The site on this target, a DUF2555 domain-containing protein from Oscillatoriales, posed a mixed chemical problem. Its largely helical surface set acidic side chains among aliphatic and aromatic ones, so a binder had to cover greasy patches without stranding the neighbouring charges. The binder was a nanobody, numbered here sequentially along its chain rather than by an antibody scheme. All structures and effects on binding came from a predictive model, not from measurement.

Target sequence: MGATTISTRDITSMTEADIEKLAIRLELDDYTDPFEGLNDWHLLRAIAFRRPELVEPYIYLLDLQPYDEG

Starting nanobody: QVQLQESGGGLVQAGSSLRLACAATGSISSINAMGWYRQAPGKQRGMVAIILSTGGTGYADSVKGRFTISRDNAKNTVYLQMNSLKPEDTATYYCHARVYVSYGGYSDTYDYWGQGTQVTVSS

Structure prediction before any mutation:
């Protein structure tokens, strides 16, 4: 189970289209590898902290899909 | 509160097309996502297609390229165009709406379901 580091530069370079694709993946919740889902959830949370205006329509996804740590 | 009414199901032969519709009424301004799910006998309900309030769409791998979800905002109706139907698409199809409410320091997520419409695809 690997840790993923999300840099500030990665978040600042994301476009509205990138964030929409992320939101679609989270809403679908059709991950074959559950760690990909966890990584996407953490990415959305990091974006919400640093660029909240871009993720406002998607913030509900952080409440919907709490991931297990196993 | 949100009410969902599906229509358009039926019995068709493999290779045919159908178009499902889901009309939403009630407190519809707060809907974050709508979509279609399906359930065949003895199986769990599975996602087919979603459309976000922002307009983004997503599909299950089994239907990509054959199904298209769309929304008519003037009618508050979501459609599922189903082309090249296969017997494995046979299921009850349910419309779904997801609402996120943030009010007075509270937040909640609500899921609303239609009653379902049957799609049967014969070979």
């Amino acid at each position: 189970m690997g840790a993923t580091t999300i840099s500030t530069r990665d978040i600042t370079s994301m476009t509205e289209a990138d964030i929409e694709k992320l939101a679609i993946r989270l809403e679908l919740d059709d991950y074959t590898d559950p760690f990909e889902g966890l990584n996407d959830w953490h990415l959305l949370r990091a974006i919400a902290f640093r660029r909240p205006e871009l993720v406002e329509p998607y913030i509900y996804l952080l409440d919907l899909q709490p991931y297990d740590e196993g | 509160q949100v009410q969902l009414q599906e229509s358009g199901g039926g019995l068709v032969q493999a290779g045919s097309s159908l178009r499902l519709a889901c009309a939403a009424t009630g407190s519809i301004s707060s809907i974050n996502a709508m979509g279609w799910y399906r359930q065949a006998p003895g199986k769990q309900r599975g996602m087919v297609a979603i459309i976000l309030s922002t307009g983004g769409t997503g599909y299950a791998d089994s239907v990509k390229g054959r199904f298209t979800i769309s929304r008519d905002n003037a009618k508050n109706t979501v459609y599922l165009q189903m082309n090249s139907l296969k017997p494995e698409d046979t299921a009850t199809y349910y419309c779904h709406a997801r609402v996120y409410v943030s009010y007075g320091g509270y937040s909640d997520t609500y899921d609303y379901w239609g009653q379902g419409t049957q799609v049967t695809v014969s070979s």

## Round 1: position 98

The first mutation was R to Y at position 98, in CDR3, where arginine formed a salt bridge with target E27 and lay against Y60 and L64. By the model, the variant was less likely to bind than the start, which remained the incumbent. No reliable pose emerged, perhaps because tyrosine could not balance the glutamate's charge.

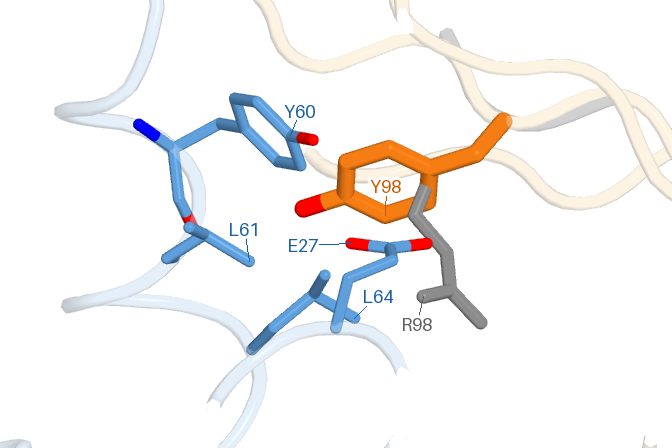
R98Y overlaid on the earlier pose near target E27, Y60 and L64, with the old side chain gray, the new one orange and target residues blue. Each close-up shows one of several predicted models, with close polar atoms joined by dashes; the text follows the consensus of the predictions, so the two can differ.

## Round 2: position 56

G to A at position 56 changed a CDR2 glycine that only grazed target E20 and I24. Binding became more likely in the model, and the variant took over as incumbent. Alanine rested against both residues, its methyl group probably filling a small gap. CDR3 also shifted, gaining contacts with target E27 and D63 while losing some with I59, Y60 and L64.

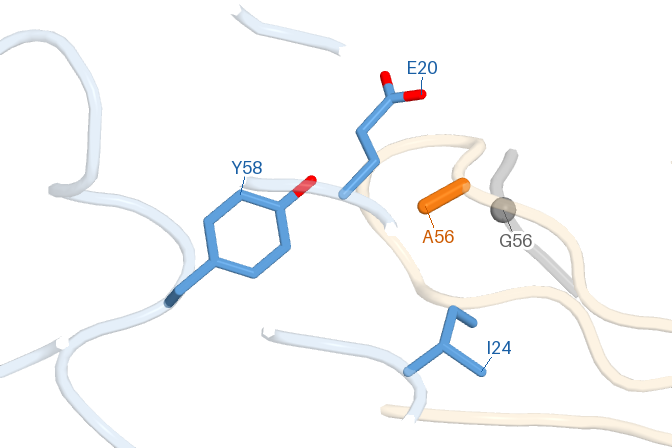
G56A beside target E20, I24 and Y58.

## Round 3: position 103

Y to S at position 103 replaced a CDR3 tyrosine with no steady target contact. The predicted chance of binding hardly moved, and the incumbent stayed. Serine made no lasting contact either, suggesting a position outside the interface.

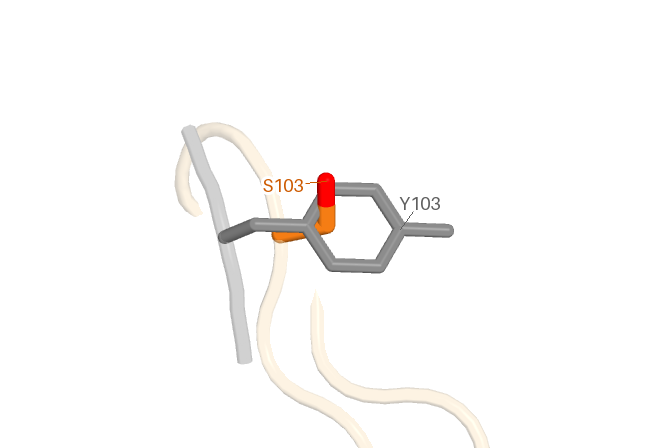
Y103S, with no target residue close enough to draw.

## Round 4: positions 54 and 102

T to G at position 54 came with S to R at position 102. The threonine had touched target P57 and hydrogen-bonded to Y58, while the serine brushed D63. The model rated the pair more likely to bind, and both were kept. R102 formed a salt bridge with target D63, and the backbones of binder G54 and A56 hydrogen-bonded to target Y58. Charge pairing, a closer CDR2 fit or both could have been responsible.

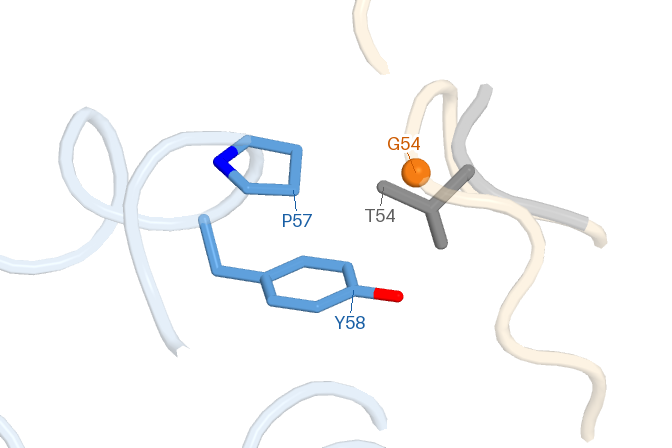
T54G beside target P57 and Y58.

## Round 5: position 107

S to Y at position 107 altered a serine hydrogen-bonded to the backbone of target D63. The variant was about as likely to bind, by the model, and was not kept. Tyrosine preserved that bond and leaned on D63 and L64, but the extra contact apparently added little.

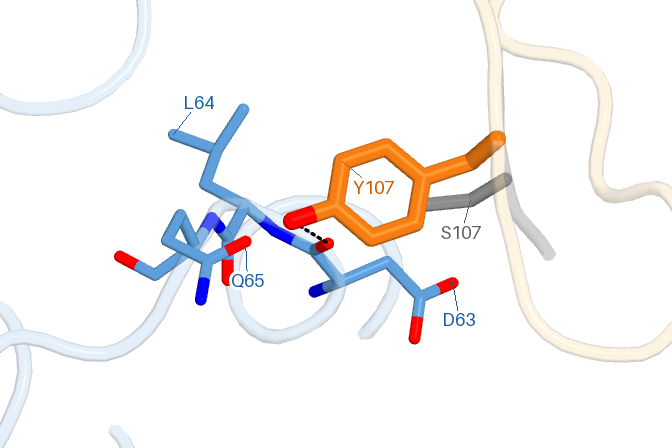
S107Y near target D63, L64 and Q65.

## Round 6: position 58

G to T at position 58 added a branched side chain where the CDR2 glycine skimmed target I24. The model judged binding less likely, so glycine stayed. Threonine pressed against I24, but binder A33 lost target E27, framework M47 lost L28, and R98 lost its bond to the E27 backbone. Although binder S53 gained a bond to target P57, the bulk seemed to have nudged the partners apart.

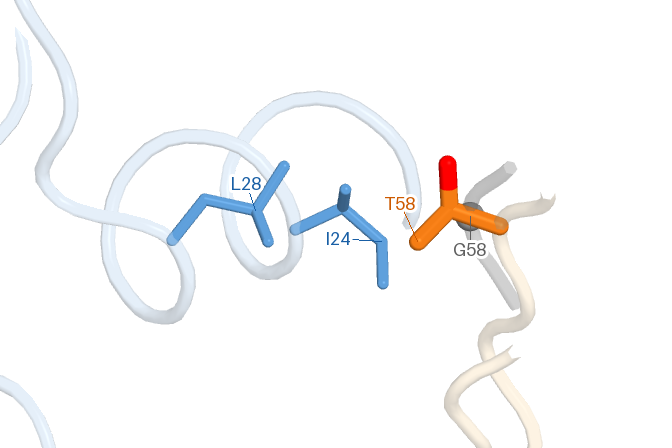
G58T beside target I24 and L28.

## Round 7: position 58

G to K at position 58 replaced the same glycine at the edge of target I24. This variant was far less likely to bind in the model and was dropped. Lysine lay across target I24 and L28, and binder M47 again lost L28. Crowding plausibly hurt both replacements, with a charge beside hydrophobic residues adding to the cost here.

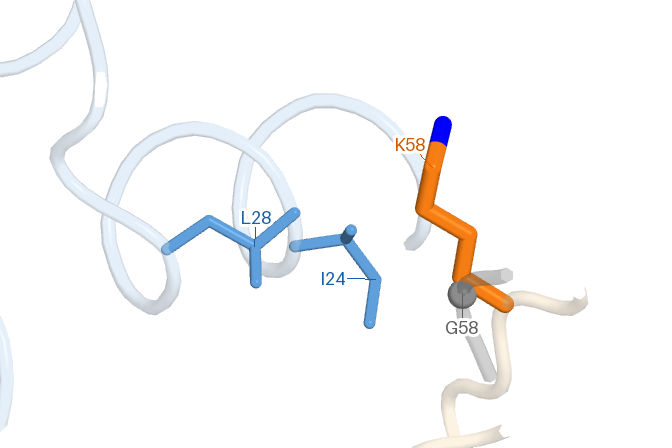
G58K beside target I24 and L28.

## Round 8: positions 50 and 98

I to L at position 50 accompanied R to S at position 98. The isoleucine had lightly touched target I24, E27 and L28, and the arginine had held E27 by a salt bridge and a bond to its backbone. Modelled binding became less likely, and neither mutation was kept. Leucine sat more firmly on its neighbours, while serine offered E27 only a hydrogen bond. Losing the charge pair fitted round 1, though leucine's share was unknown.

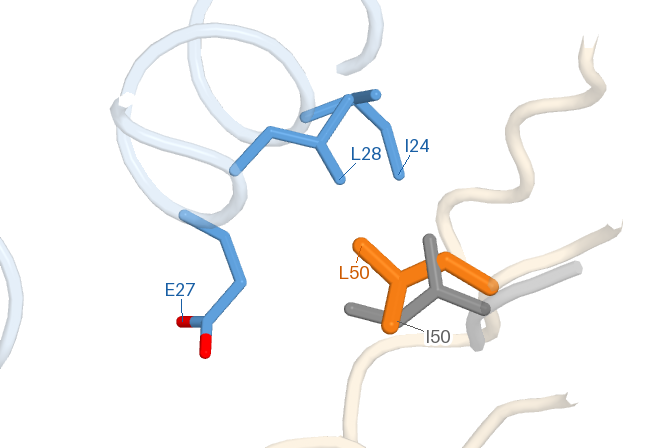
I50L against target I24, E27 and L28.

## Round 9: position 100

Y to H at position 100 exchanged a ring that touched target Y60, D63 and L64 and hydrogen-bonded to D63. The model found the variant more likely to bind, making it the incumbent. Histidine had no steady target contact in this structure, so the contacts did not explain the gain.

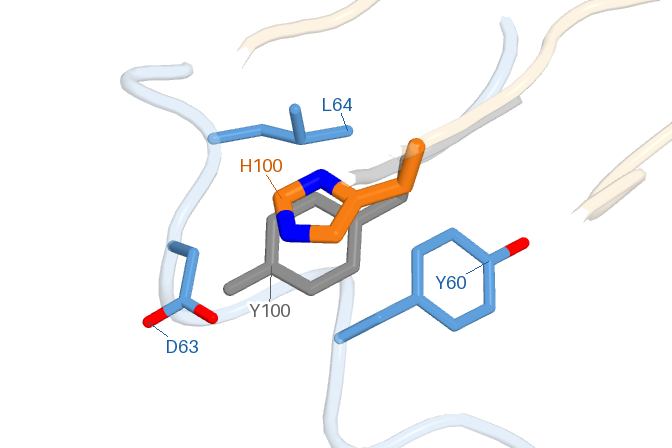
Y100H near target Y60, D63 and L64.

## Round 10: positions 52, 56 and 57

CDR2 received L to W at position 52, A to R at position 56 and T to R at position 57. The leucine had nestled among target A23, I24, E27 and Y58, the alanine had met E20, I24 and Y58, and the threonine had grazed I24. Binding was far less likely by the model, and the incumbent stood. The variant had no dependable pose. The larger side chains probably overfilled a snug region, though none could be blamed individually.

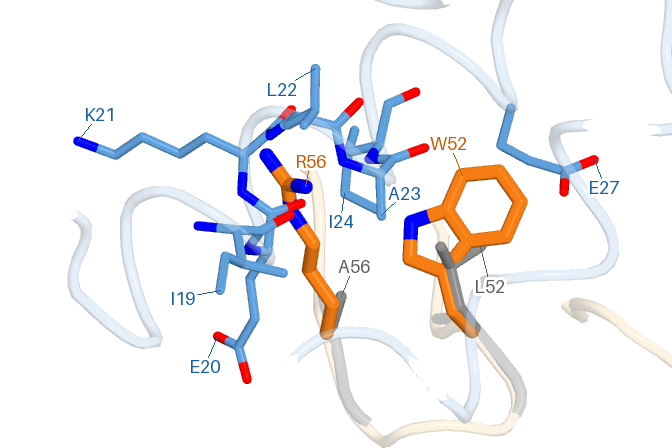
L52W and A56R overlaid on the earlier pose near target E20, A23, I24 and E27.

## Round 11: position 109

T to Q at position 109 lengthened a CDR3 residue in faint contact with target L64. The modelled likelihood of binding was essentially unchanged, and threonine stayed. Glutamine found no steady partner, consistent with a peripheral position.

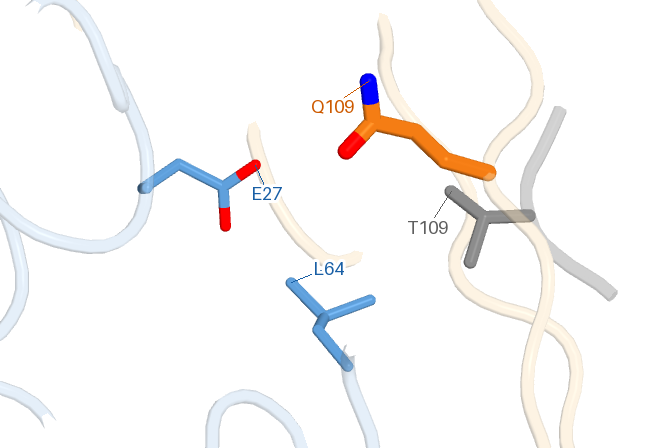
T109Q near target E27 and L64.

## Round 12: position 34

M to I at position 34 swapped a CDR1 residue without lasting target contact. The model saw no real difference in the chance of binding, so the incumbent remained. Isoleucine likewise stayed clear of the target, as expected where a nanobody side chain usually faces its own core.

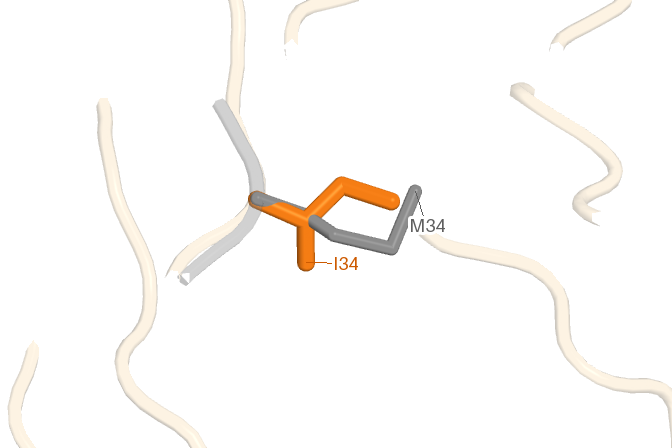
M34I, with no target residue close enough to draw.

## Round 13: positions 52, 55 and 109

This round combined L to R at position 52, G to D at position 55 and T to Y at position 109. The leucine had sat among target A23, I24, E27 and Y58, while the glycine brushed E20 and Y58 and the threonine brushed L64. The model put the variant far below the incumbent in likelihood of binding, and it was discarded. No pose could be trusted. Arginine in a greasy hollow and aspartate near target E20 were both plausible causes.

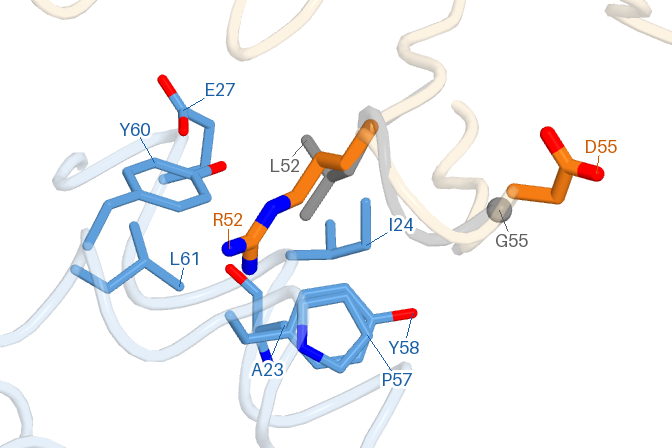
L52R and G55D overlaid on the earlier pose near target A23, I24, E27 and Y58.

## Round 14: position 52

L to N at position 52 changed only the leucine lodged against target A23, I24, E27 and Y58. That made binding far less likely in the model, and leucine was retained. Asparagine kept Y58 and hydrogen-bonded to target Y60, but lost the others. Binder G54 and A56 lost their bonds to target Y58, and R98 its salt bridge. Leucine's hydrophobic fit therefore seemed to seat the wider interface, consistent with rounds 10 and 13.

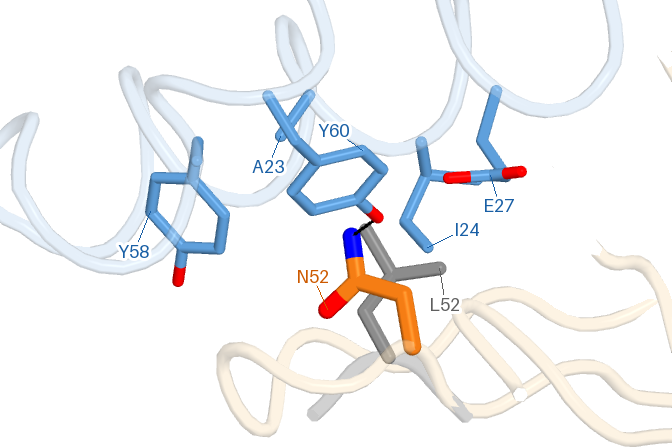
L52N among target A23, I24, E27, Y58 and Y60.

## Round 15: positions 102, 103 and 109

CDR3 received R to K at position 102, Y to S at position 103 and T to Q at position 109. The arginine had paired with target D63, the tyrosine had no steady contact, and the threonine had skimmed L64. Together they made binding more likely, by the model, and all entered the incumbent. Lysine kept the salt bridge and lay against D63, glutamine met L64, and serine remained free. Binder Y106 newly covered target L64, Q65 and P66, suggesting that the loop had resettled. The mutations at 103 and 109 had been neutral alone, but lysine was never tested separately, so the credit belonged to the combination.

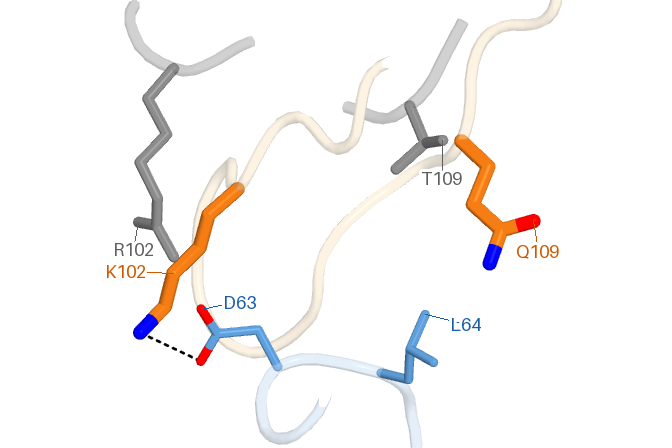
R102K and T109Q near target D63 and L64, with the old binder overlaid on the new pose.

## Round 16: positions 55, 56 and 109

G to K at position 55 came with A to Q at position 56 and Q to L at position 109. The glycine had grazed target Y58, the alanine had fitted against E20, I24 and Y58, and the glutamine had touched L64. The predicted chance of binding fell sharply, leaving the incumbent in place. The model could not position the variant reliably. Crowding in CDR2 was a plausible cause, as in round 10, but no mutation was isolated.

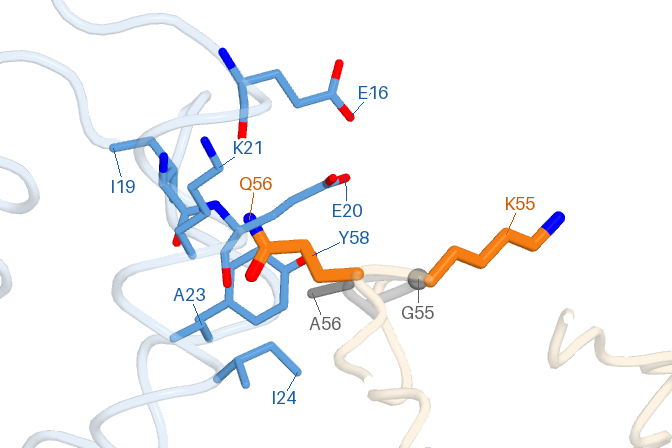
A56Q and G55K overlaid on the earlier pose near target E20, I24 and Y58.

## Round 17: position 106

Y to P at position 106 replaced the ring spread over target D63, L64, Q65 and P66. By the model this variant was less likely to bind, and tyrosine stayed. Proline made no steady contact, and binder H100 lost a hold on target E27 that it had acquired since round 9. New contacts with target P57 and Y60 apparently did not compensate. Lost aromatic cover and proline's constrained backbone could both have mattered.

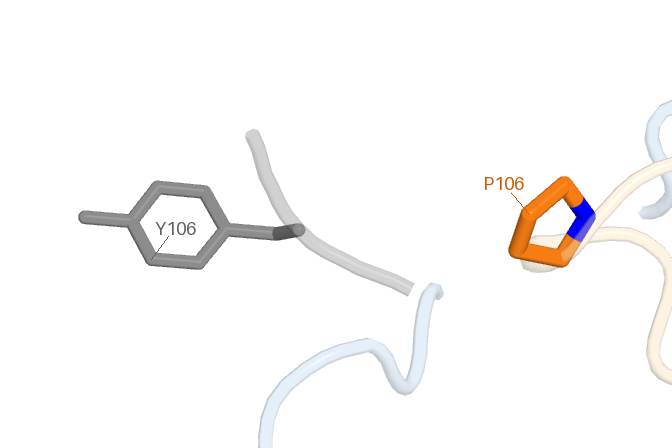
Y106P with the old binder overlaid on the new pose and no target residue close enough to draw.

## What the target wanted

The best design came from round 15 and carried G54, A56, H100, K102, S103 and Q109. By the model it was far more likely to bind than the start, with a confidently predicted interface.

Final nanobody: QVQLQESGGGLVQAGSSLRLACAATGSISSINAMGWYRQAPGKQRGMVAIILSGGATGYADSVKGRFTISRDNAKNTVYLQMNSLKPEDTATYYCHARVHVKSGGYSDQYDYWGQGTQVTVSS

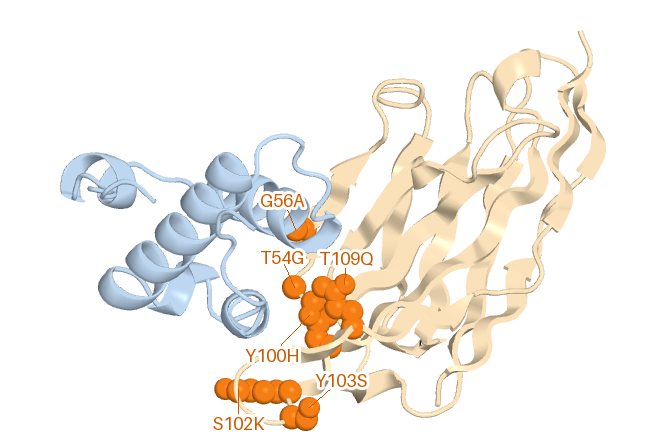
The final complex, with the target pale blue, the binder pale orange and side chains that differ from the start as orange spheres.

The predictions favored a compact CDR2 over the target's hydrophobic patch. Binder L52 sat among target A23, I24 and Y58, with I50 and M47 covering L28. Alanine suited position 56, glycine suited 58, and the backbone at 54 and 56 hydrogen-bonded to target Y58.

In CDR3 they favored positive charges facing the acids, with binder R98 at target E27 and K102 at D63. Histidine was preferred to tyrosine at 100, finally reaching target E27, Y60 and L64, while the ring of Y106 covered target D63 through P66. Single mutations at binder positions 34, 103, 107 and 109 mattered little.

The predictions argued against a polar residue at 52, added bulk at 58, and losing R98 or Y106. Large or charged residues at 55 to 57 also looked risky, although they were only tried in combinations.